A glutamate on one of the target's helices is the most distinctive residue of this site, with a tyrosine, a methionine and an arginine of the starting binder converging on it. The target is a DinB-like domain-containing protein from the Terrabacteria group, and the design is a helical minibinder of 64 residues. All structures and binding effects here are computed rather than measured, and may be mistaken.

Target sequence: MTVDDLQTLVTDYNRGVAEVDSVIAAVPAALMDASIDGEWSPRMVIHHLADSETNSYVRLRRLLAEESGTTIQGYDEARWAKAPELGYESAPIEESLAVFRAVRAASSAVLARLSLEDFSRRGVHTDSGDYSLQDWLRIYAAHALEHADQIRRAATN

Starting binder: GIEDFPPEAQERLERFARESDALLKAGKPLEAYDLYEEFMKEAESPEERFALMKIASEVRKAFI

Predicted starting complex, target first:
């Protein structure tokens, strides 16, 4: 990974909150719960963003503070979305948005303190195996932007 | 569906689906993710990128 690649990924990571906020502001109230062919509604995507981001929070800190080869626990995002107690289908979005924004802000501050060498730190993901901080950044820099596009698409149909 | 895309986009989407599935079955999820990123860069529309994201659900799950 080059310095330029790193800067691009960090830029994408840091603009994720603004992109999510922008698309949510554009969702008509009638489409917040729209679902086609079993796809997640905008509401469900927003709750998923909070849960995914919370997992990312712990992963980042494990990769930086723990020994090489630390366990990066995977989870079943679809199963979480179906758990009634987690409220994906009906809960207000505000608490999930607050979690998403707070985690991004905290993790953005951590990223700003890192050098290129830190991105070679690695753990072992329970499903994919070898998992570096570079892999973490690639995934989470894209994640919010991809879900913002998912919300935008649902809000136009 | 994929059939709604121009022929060149259909070819990209079908090739990604086939090749990423083969990499996952070979136990190479990081290579499948590398492939996903390459196809996302080559995608010519937001609609194509969304289709790639949907096809990549199993690839992305390996890192969730």
């Amino acid at each position: 990974m080059t310095v330029d690649d790193l800067q691009t990924l960090v830029t994408d990571y840091n603009r994720g909150v603004a992109e999510v906020d922008s698309v949510i502001a554009a969702v008509p109230a009638a489409l917040m719960d729209a679902s086609i062919d079993g796809e997640w509604s905008p509401r469900m995507v927003i709750h998923h963003l909070a849960d995914s981001e919370t997992n990312s929070y712990v992963r980042l800190r494990r990769l930086l503070a723990e020994e090489s080869g630390t366990t990066i626990q995977g989870y079943d995002e679809a199963r979480w979305a179906k758990a009634p107690e987690l409220g994906y289908e009906s809960a207000p979005i505000e608490e999930s948005l607050a979690v998403f924004r707070a985690v991004r802000a905290a993790s953005s501050a951590v990223l700003a303190r890192l050098s290129l060498e830190d991105f070679s730190r690695r753990g072992v993901h329970t499903d994919s195996g070898d998992y570096s901080l570079q892999d973490w950044l690639r995934i989470y820099a894209a994640h919010a932007l991809e879900h913002a596009d998912q919300i935008r698409r649902a809000a136009t149909n | 569906g994929i059939e709604d895309f121009p022929p060149e986009a259909q070819e990209r989407l079908e090739r990604f689906a086939r090749e990423s599935d083969a990499l996952l079955k070979a136990g190479k999820p990081l290579e499948a993710y590398d492939l996903y990123e390459e196809f996302m860069k080559e995608a010519e529309s937001p609609e194509e990128r969304f289709a790639l994201m949907k096809i990549a659900s199993e690839v992305r799950k390996a890192f969730i």

That glutamate is E146. The binder's second helix lays Y33 against the target's I139 and pairs D34 and E37 with the target's R138. Its third helix reaches the target's Q150, R153 and E39, and the end of the chain, residues 62 to 64, makes backbone hydrogen bonds with the target's R59, Y75, H125 and S128. Every mutation is in the binder, and each variant is built on and compared with the running best, initially the starting design.

Y33F/E47I/F63I is less likely to bind, by the model, and has no reliable placement on the target. Y33 lay against the target's I139 and F63 sat among S128, Y131 and I139, while E47 had no stable partner. Trading the flat ring at 63 for a branched chain may spoil that fit, though the mutations cannot be separated.

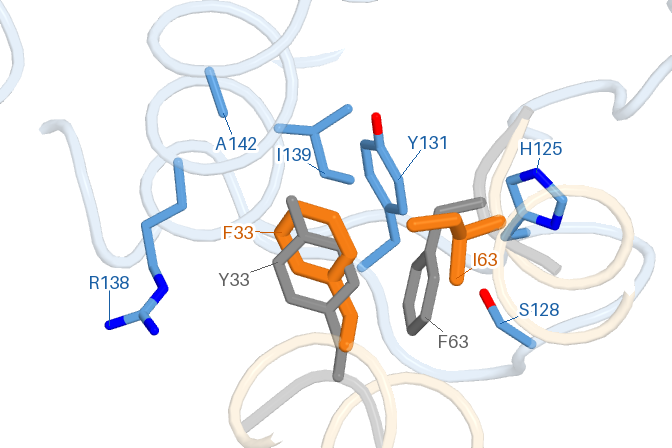
F63I and Y33F near the target's S128, Y131 and I139, with old side chains in gray, new ones in orange and target residues in blue. Each close-up shows one of several predicted models, with close polar atoms joined by dashes; only those that persist from model to model count as bonds in the text.

P29L/F63Y is strongly disfavored by the calculation, which cannot settle on a bound arrangement. P29 and F63 both rested on the target's S128. Leucine is bulkier than proline and tyrosine adds a hydroxyl, so either could crowd this corner.

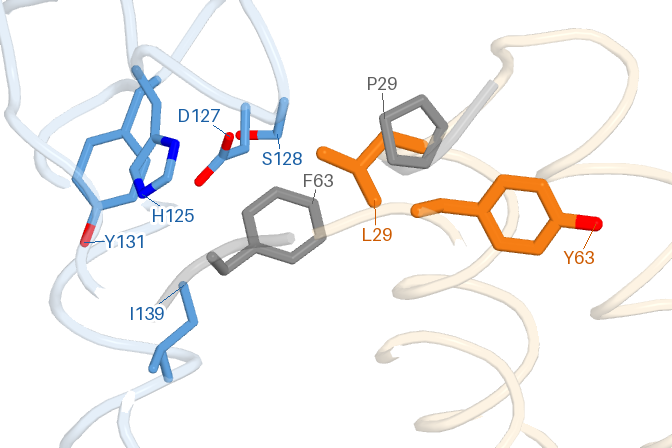
F63Y and P29L, laid onto the earlier design's pose, near the target's S128, Y131 and I139.

P29V/K54L is predicted to weaken binding greatly, again without a dependable pose. Leucine cannot replace the salt bridge from K54 to the target's E39, and valine alters the contact that P29 made with S128. Either loss could be responsible.

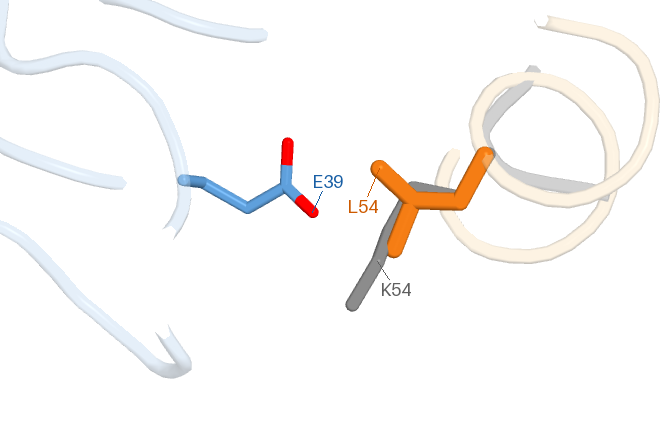
K54L beside the target's E39.

With L30F/R60V/A62Y, the model finds binding much less likely and offers no convincing complex. Valine gives up the salt bridge from R60 to the target's E146. Large rings also replace L30, which only grazed the target's D130 and D135, and A62, whose backbone bonded to H125 and S128; they may be hard to accommodate.

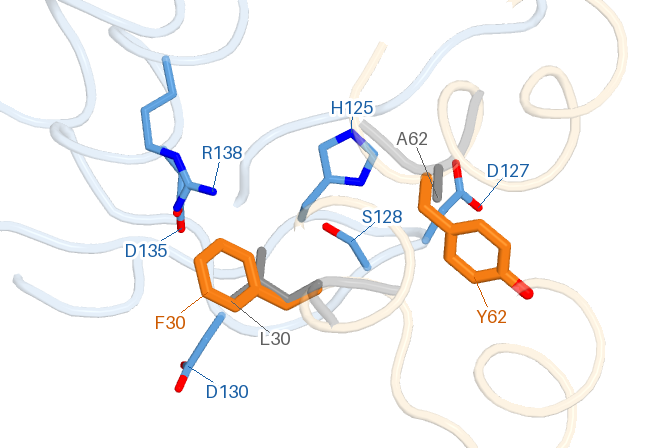
A62Y and L30F near the target's H125, S128, D130 and D135.

M40K/K54R/I64N is strongly favored by the calculation and becomes the running best. M40 hardly reached the target's E146, whereas K40 forms a salt bridge with it, and R54 preserves the bridge to E39. N64 loses the backbone pairing with the target's Y75 but still lies against Y75 and E77, keeps its backbone bonds to R59 and H125, and adds a hydrogen bond to E77. The backbone of the binder's F63 now bonds to H125 too. Giving acidic residues polar partners in place of greasy ones plausibly helps, though no single mutation can take the credit.

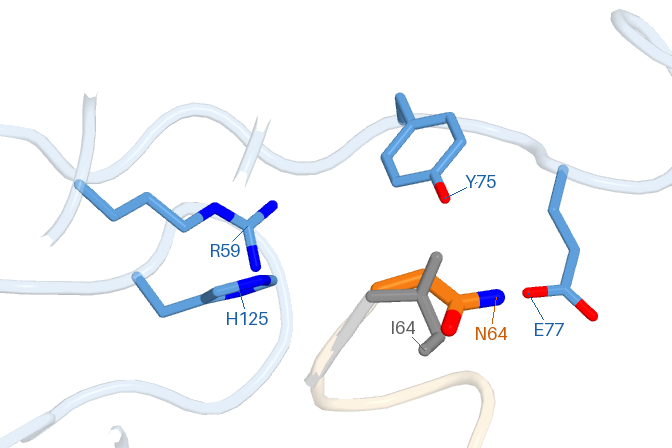
I64N among the target's R59, Y75, E77 and H125.

E37R makes binding far less likely, by the model. E37 formed a salt bridge with the target's R138, and arginine puts a positive charge against it instead. The binder also loses M53's contact with E146 and F63's bond to H125, although F50 gains a contact with the target's E39. As this is a lone mutation, replacing attraction with repulsion is the natural explanation.

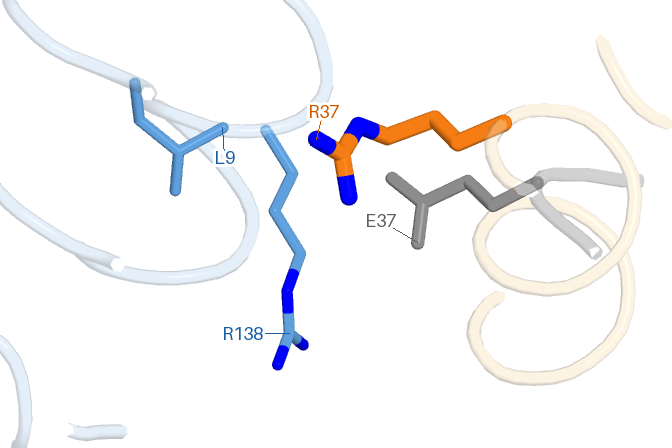
E37R near the target's R138 and L9.

E47D/A62K is predicted to strengthen binding, and both mutations are carried forward. E47 only brushed the target's R153, but the shorter aspartate makes a salt bridge with it, presumably because its carboxylate is better placed. K62 retains alanine's backbone bonds to the target's S128 and adds one to H125, with no salt bridge from its own side chain.

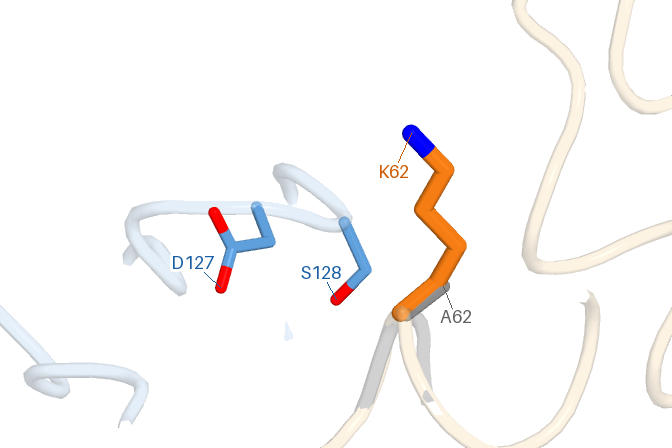
A62K beside the target's D127 and S128.

The calculation heavily disfavors D34S/E37Q. Both acids were bridged to the target's R138; now S34 scarcely reaches it, and Q37 makes only glancing contact with A142 and E146. No repulsion is introduced, which suggests that simply leaving R138 without its countercharges is costly.

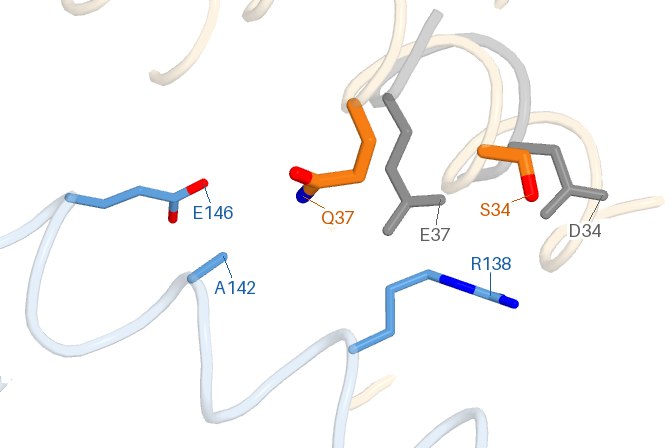
E37Q and D34S near the target's R138, A142 and E146.

Y36N/E37F/K62S is predicted to bind much more weakly, and the binder shifts on the target. N36 loses the tyrosine's hydrogen bond and packing with E146, F37 leans on the target's L9 and R138 without a charge to offer, and S62 gives up the backbone bonds to H125 and S128. The salt bridges from the binder's K40 and D47 disappear, and its D34 comes close to the like-charged D135. New packing, including the binder's L30 on the target's Y131, apparently cannot compensate.

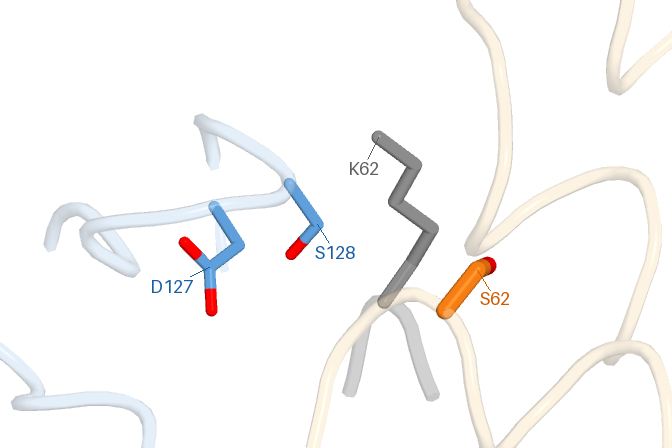
K62S beside the target's D127 and S128.

F63H alone is far less likely to bind, by the model, which no longer places the binder with any certainty. Histidine keeps a flat ring but is smaller and more polar. The patch formed by the target's S128, Y131 and I139 therefore seems to need more than aromatic character, probably the size and hydrophobicity of phenylalanine.

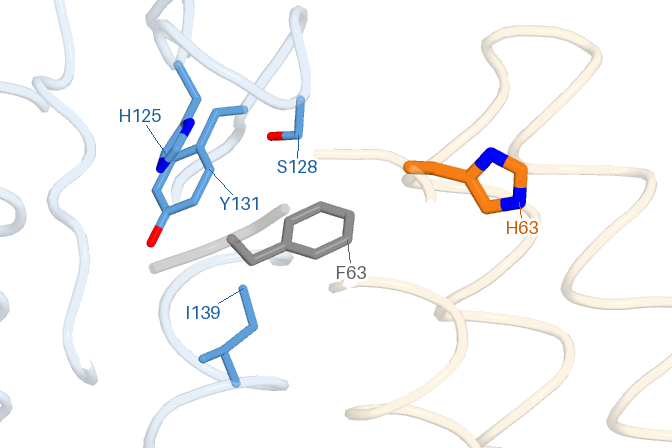
F63H, laid onto the earlier design's pose, near the target's H125, S128, Y131 and I139.

D34P/M53E/F63V is sharply disfavored by the calculation and yields no trustworthy pose. Proline removes a salt bridge to the target's R138 and may distort the second helix. Glutamate brings a negative charge to where M53 touched the target's E146, and valine offers much less surface than F63. Any of these might suffice.

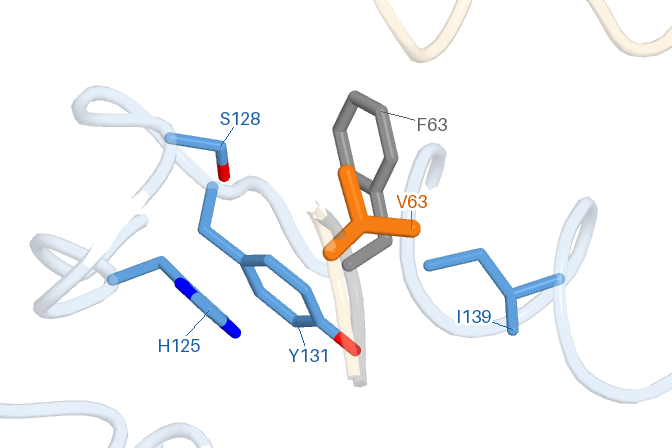
F63V near the target's H125, S128, Y131 and I139.

M53F is more likely to bind, by the model, and becomes the running best. In the preceding design methionine lay against the target's E146, while phenylalanine covers both E146 and Q150. These polar residues have nonpolar stems, and a broad, rigid ring probably covers them better than a flexible chain does.

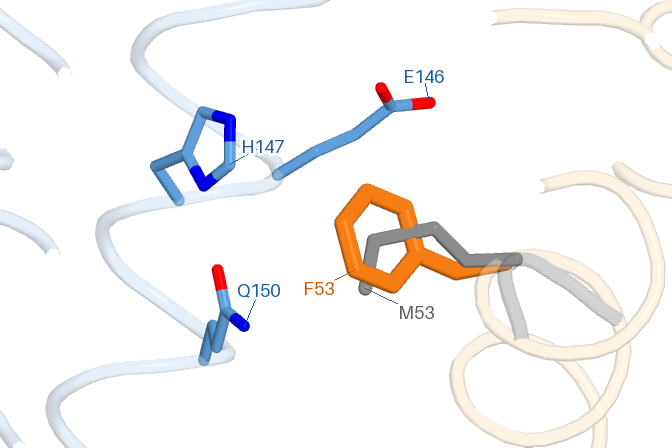
M53F against the target's E146, H147 and Q150.

K62Q leaves predicted binding essentially unchanged, so the lysine stays. Glutamine keeps the backbone pairing with the target's S128, although the other backbone bonds to H125 and S128 drop out. Neither those bonds nor the positive charge appears essential, which hints that the earlier gain from E47D/A62K did not rest on lysine's charge.

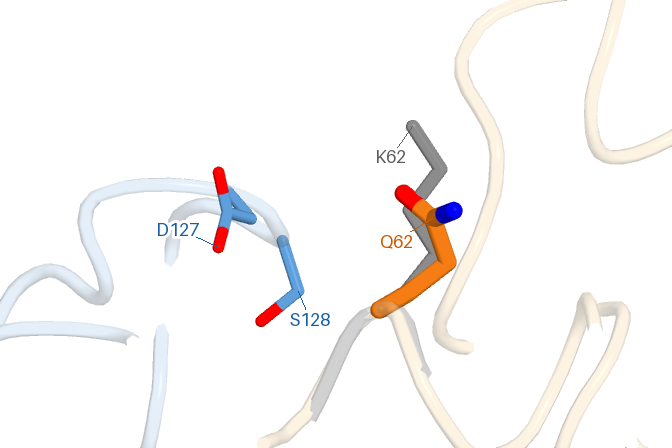
K62Q beside the target's D127 and S128.

For K62E/F63I, the prediction is much weaker binding. E62, like Q62, keeps only the backbone pairing with the target's S128, but it also carries an acid near D127. I63 still touches I139 and bonds to H125, yet loses S128, Y131 and the backbone bond to R59. Farther off, the binder's E37 lets go of R138 and its F50 trades Q150 for E39. The missing ring is a likely cause, though the new charge may contribute.

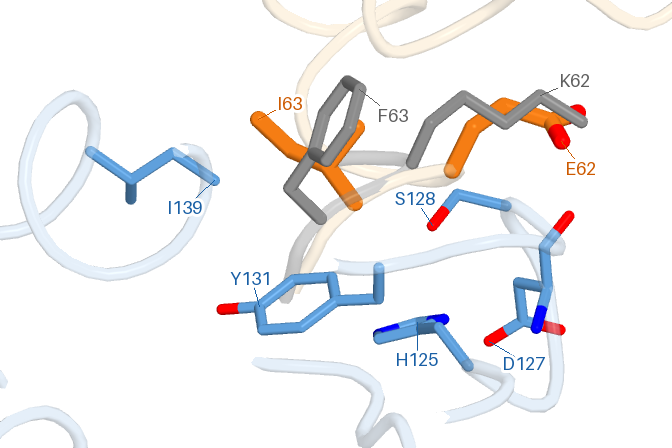
F63I and K62E near the target's D127, S128, Y131 and I139.

D34E/F53L/F63Y is much less likely to bind, by the model, and no credible complex emerges. The mutations lengthen an acid paired with the target's R138, remove the ring covering E146 and Q150, and add a hydroxyl at 63. Each looks conservative, but together they disturb separate parts of the interface, and the blame cannot be divided.

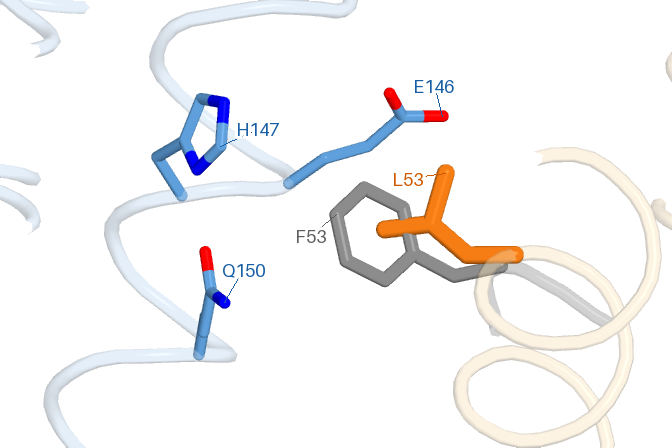
F53L, laid onto the earlier design's pose, near the target's E146, H147 and Q150.

The calculation rates F53W/K62R/N64Q about level with the running best, which is retained. W53 adds a hydrogen bond to the target's E146 and reaches H147, R62 forms a salt bridge with D127, and Q64 regains the backbone pairing with Y75 while bonding to the backbone of E77. Against that, the binder's Y36 no longer lies against E146, and position 62 loses its bond to H125. Gains and losses may cancel, but the contacts alone do not explain the tie.

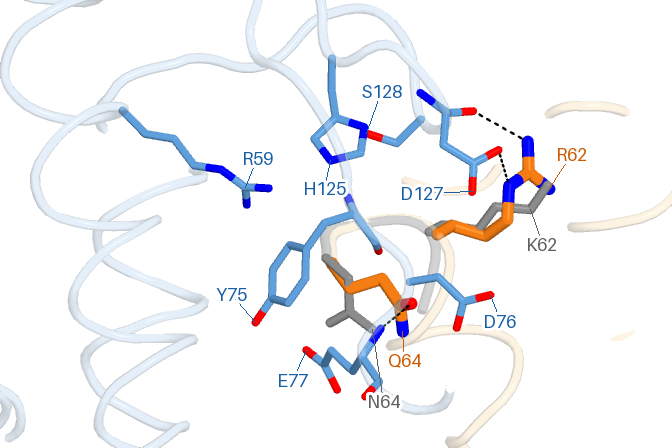
N64Q and K62R near the target's R59, Y75, E77, H125 and D127.

P29E/Y33D/K40I is predicted to weaken binding severely, leaving the pose unresolved. Acids replace the residues that rested on the target's S128 and I139, in a region already carrying D127 and D135, and isoleucine removes the salt bridge to E146. All three changes look chemically ill matched to their surroundings.

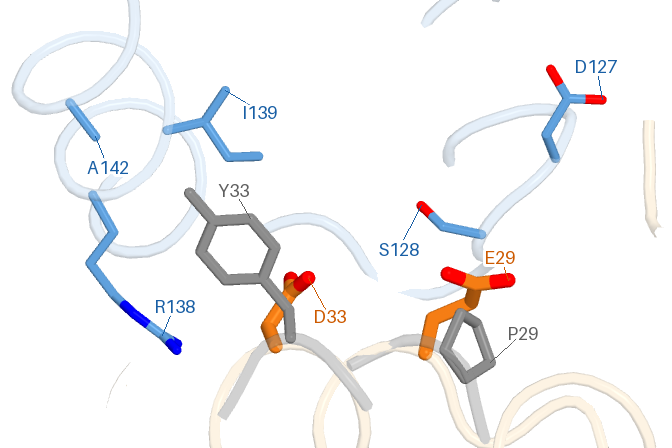
P29E and Y33D, laid onto the earlier design's pose, near the target's D127, S128 and I139.

P29G/D34E/F63L is disfavored by the calculation. Glycine all but loses touch with the target's S128, and E34 keeps the bridge to R138 but approaches the negative D135. L63 holds its backbone bonds and its contact with I139 without reaching S128 or Y131, while the binder's K62 loses its bond to H125 and its backbone pairing with S128. The loosening around S128 and the charge repulsion could both matter.

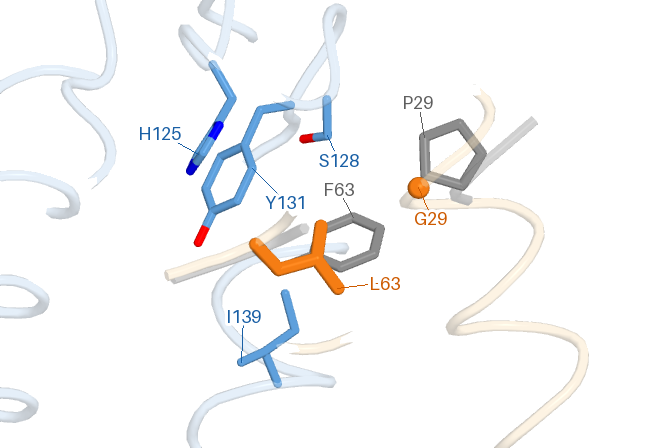
F63L and P29G near the target's H125, S128, Y131 and I139.

The best design overall carries M40K/E47D/M53F/K54R/A62K/I64N. It is predicted to bind far better than the start, with a confidently modelled interface.

Final binder: GIEDFPPEAQERLERFARESDALLKAGKPLEAYDLYEEFKKEAESPDERFALFRIASEVRKKFN

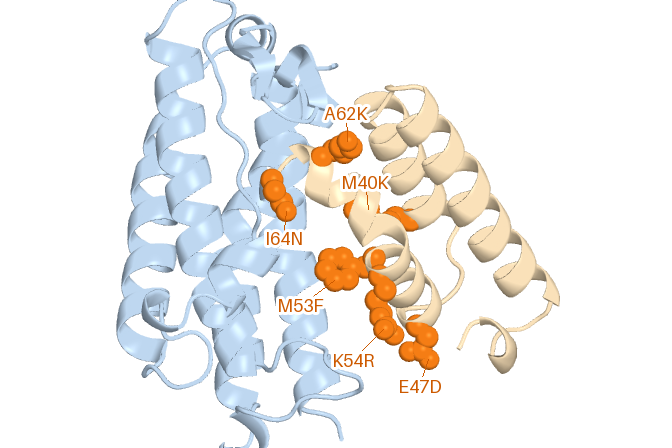
The whole final complex, with the target in pale blue, the binder in pale orange and the side chains that differ from the start as orange spheres.

The predictions favor a binder that answers this target's charges: acids at 34 and 37 for R138, aspartate at 47 for R153, lysine at 40 for E146 and a basic residue at 54 for E39. Between these pairs they favor rings, with Y33 on the target's I139, Y36 hydrogen bonded to E146, F50 on Q150 and R153, and phenylalanine at 53 across E146 and Q150, where tryptophan may also serve.

At the end of the chain, they favor phenylalanine at 63 against the target's S128, Y131 and I139. Every variant replacing it fares worse, although only histidine is tested alone. Position 62 works mainly through its backbone and accepts lysine or glutamine, a polar amide at 64 appears to suit the target's E77, and P29 is best left in place, on evidence from combined mutations only. The changes to avoid are a positive or missing charge opposite R138, new acids near the target's own acids, and the loss of the ring at 63.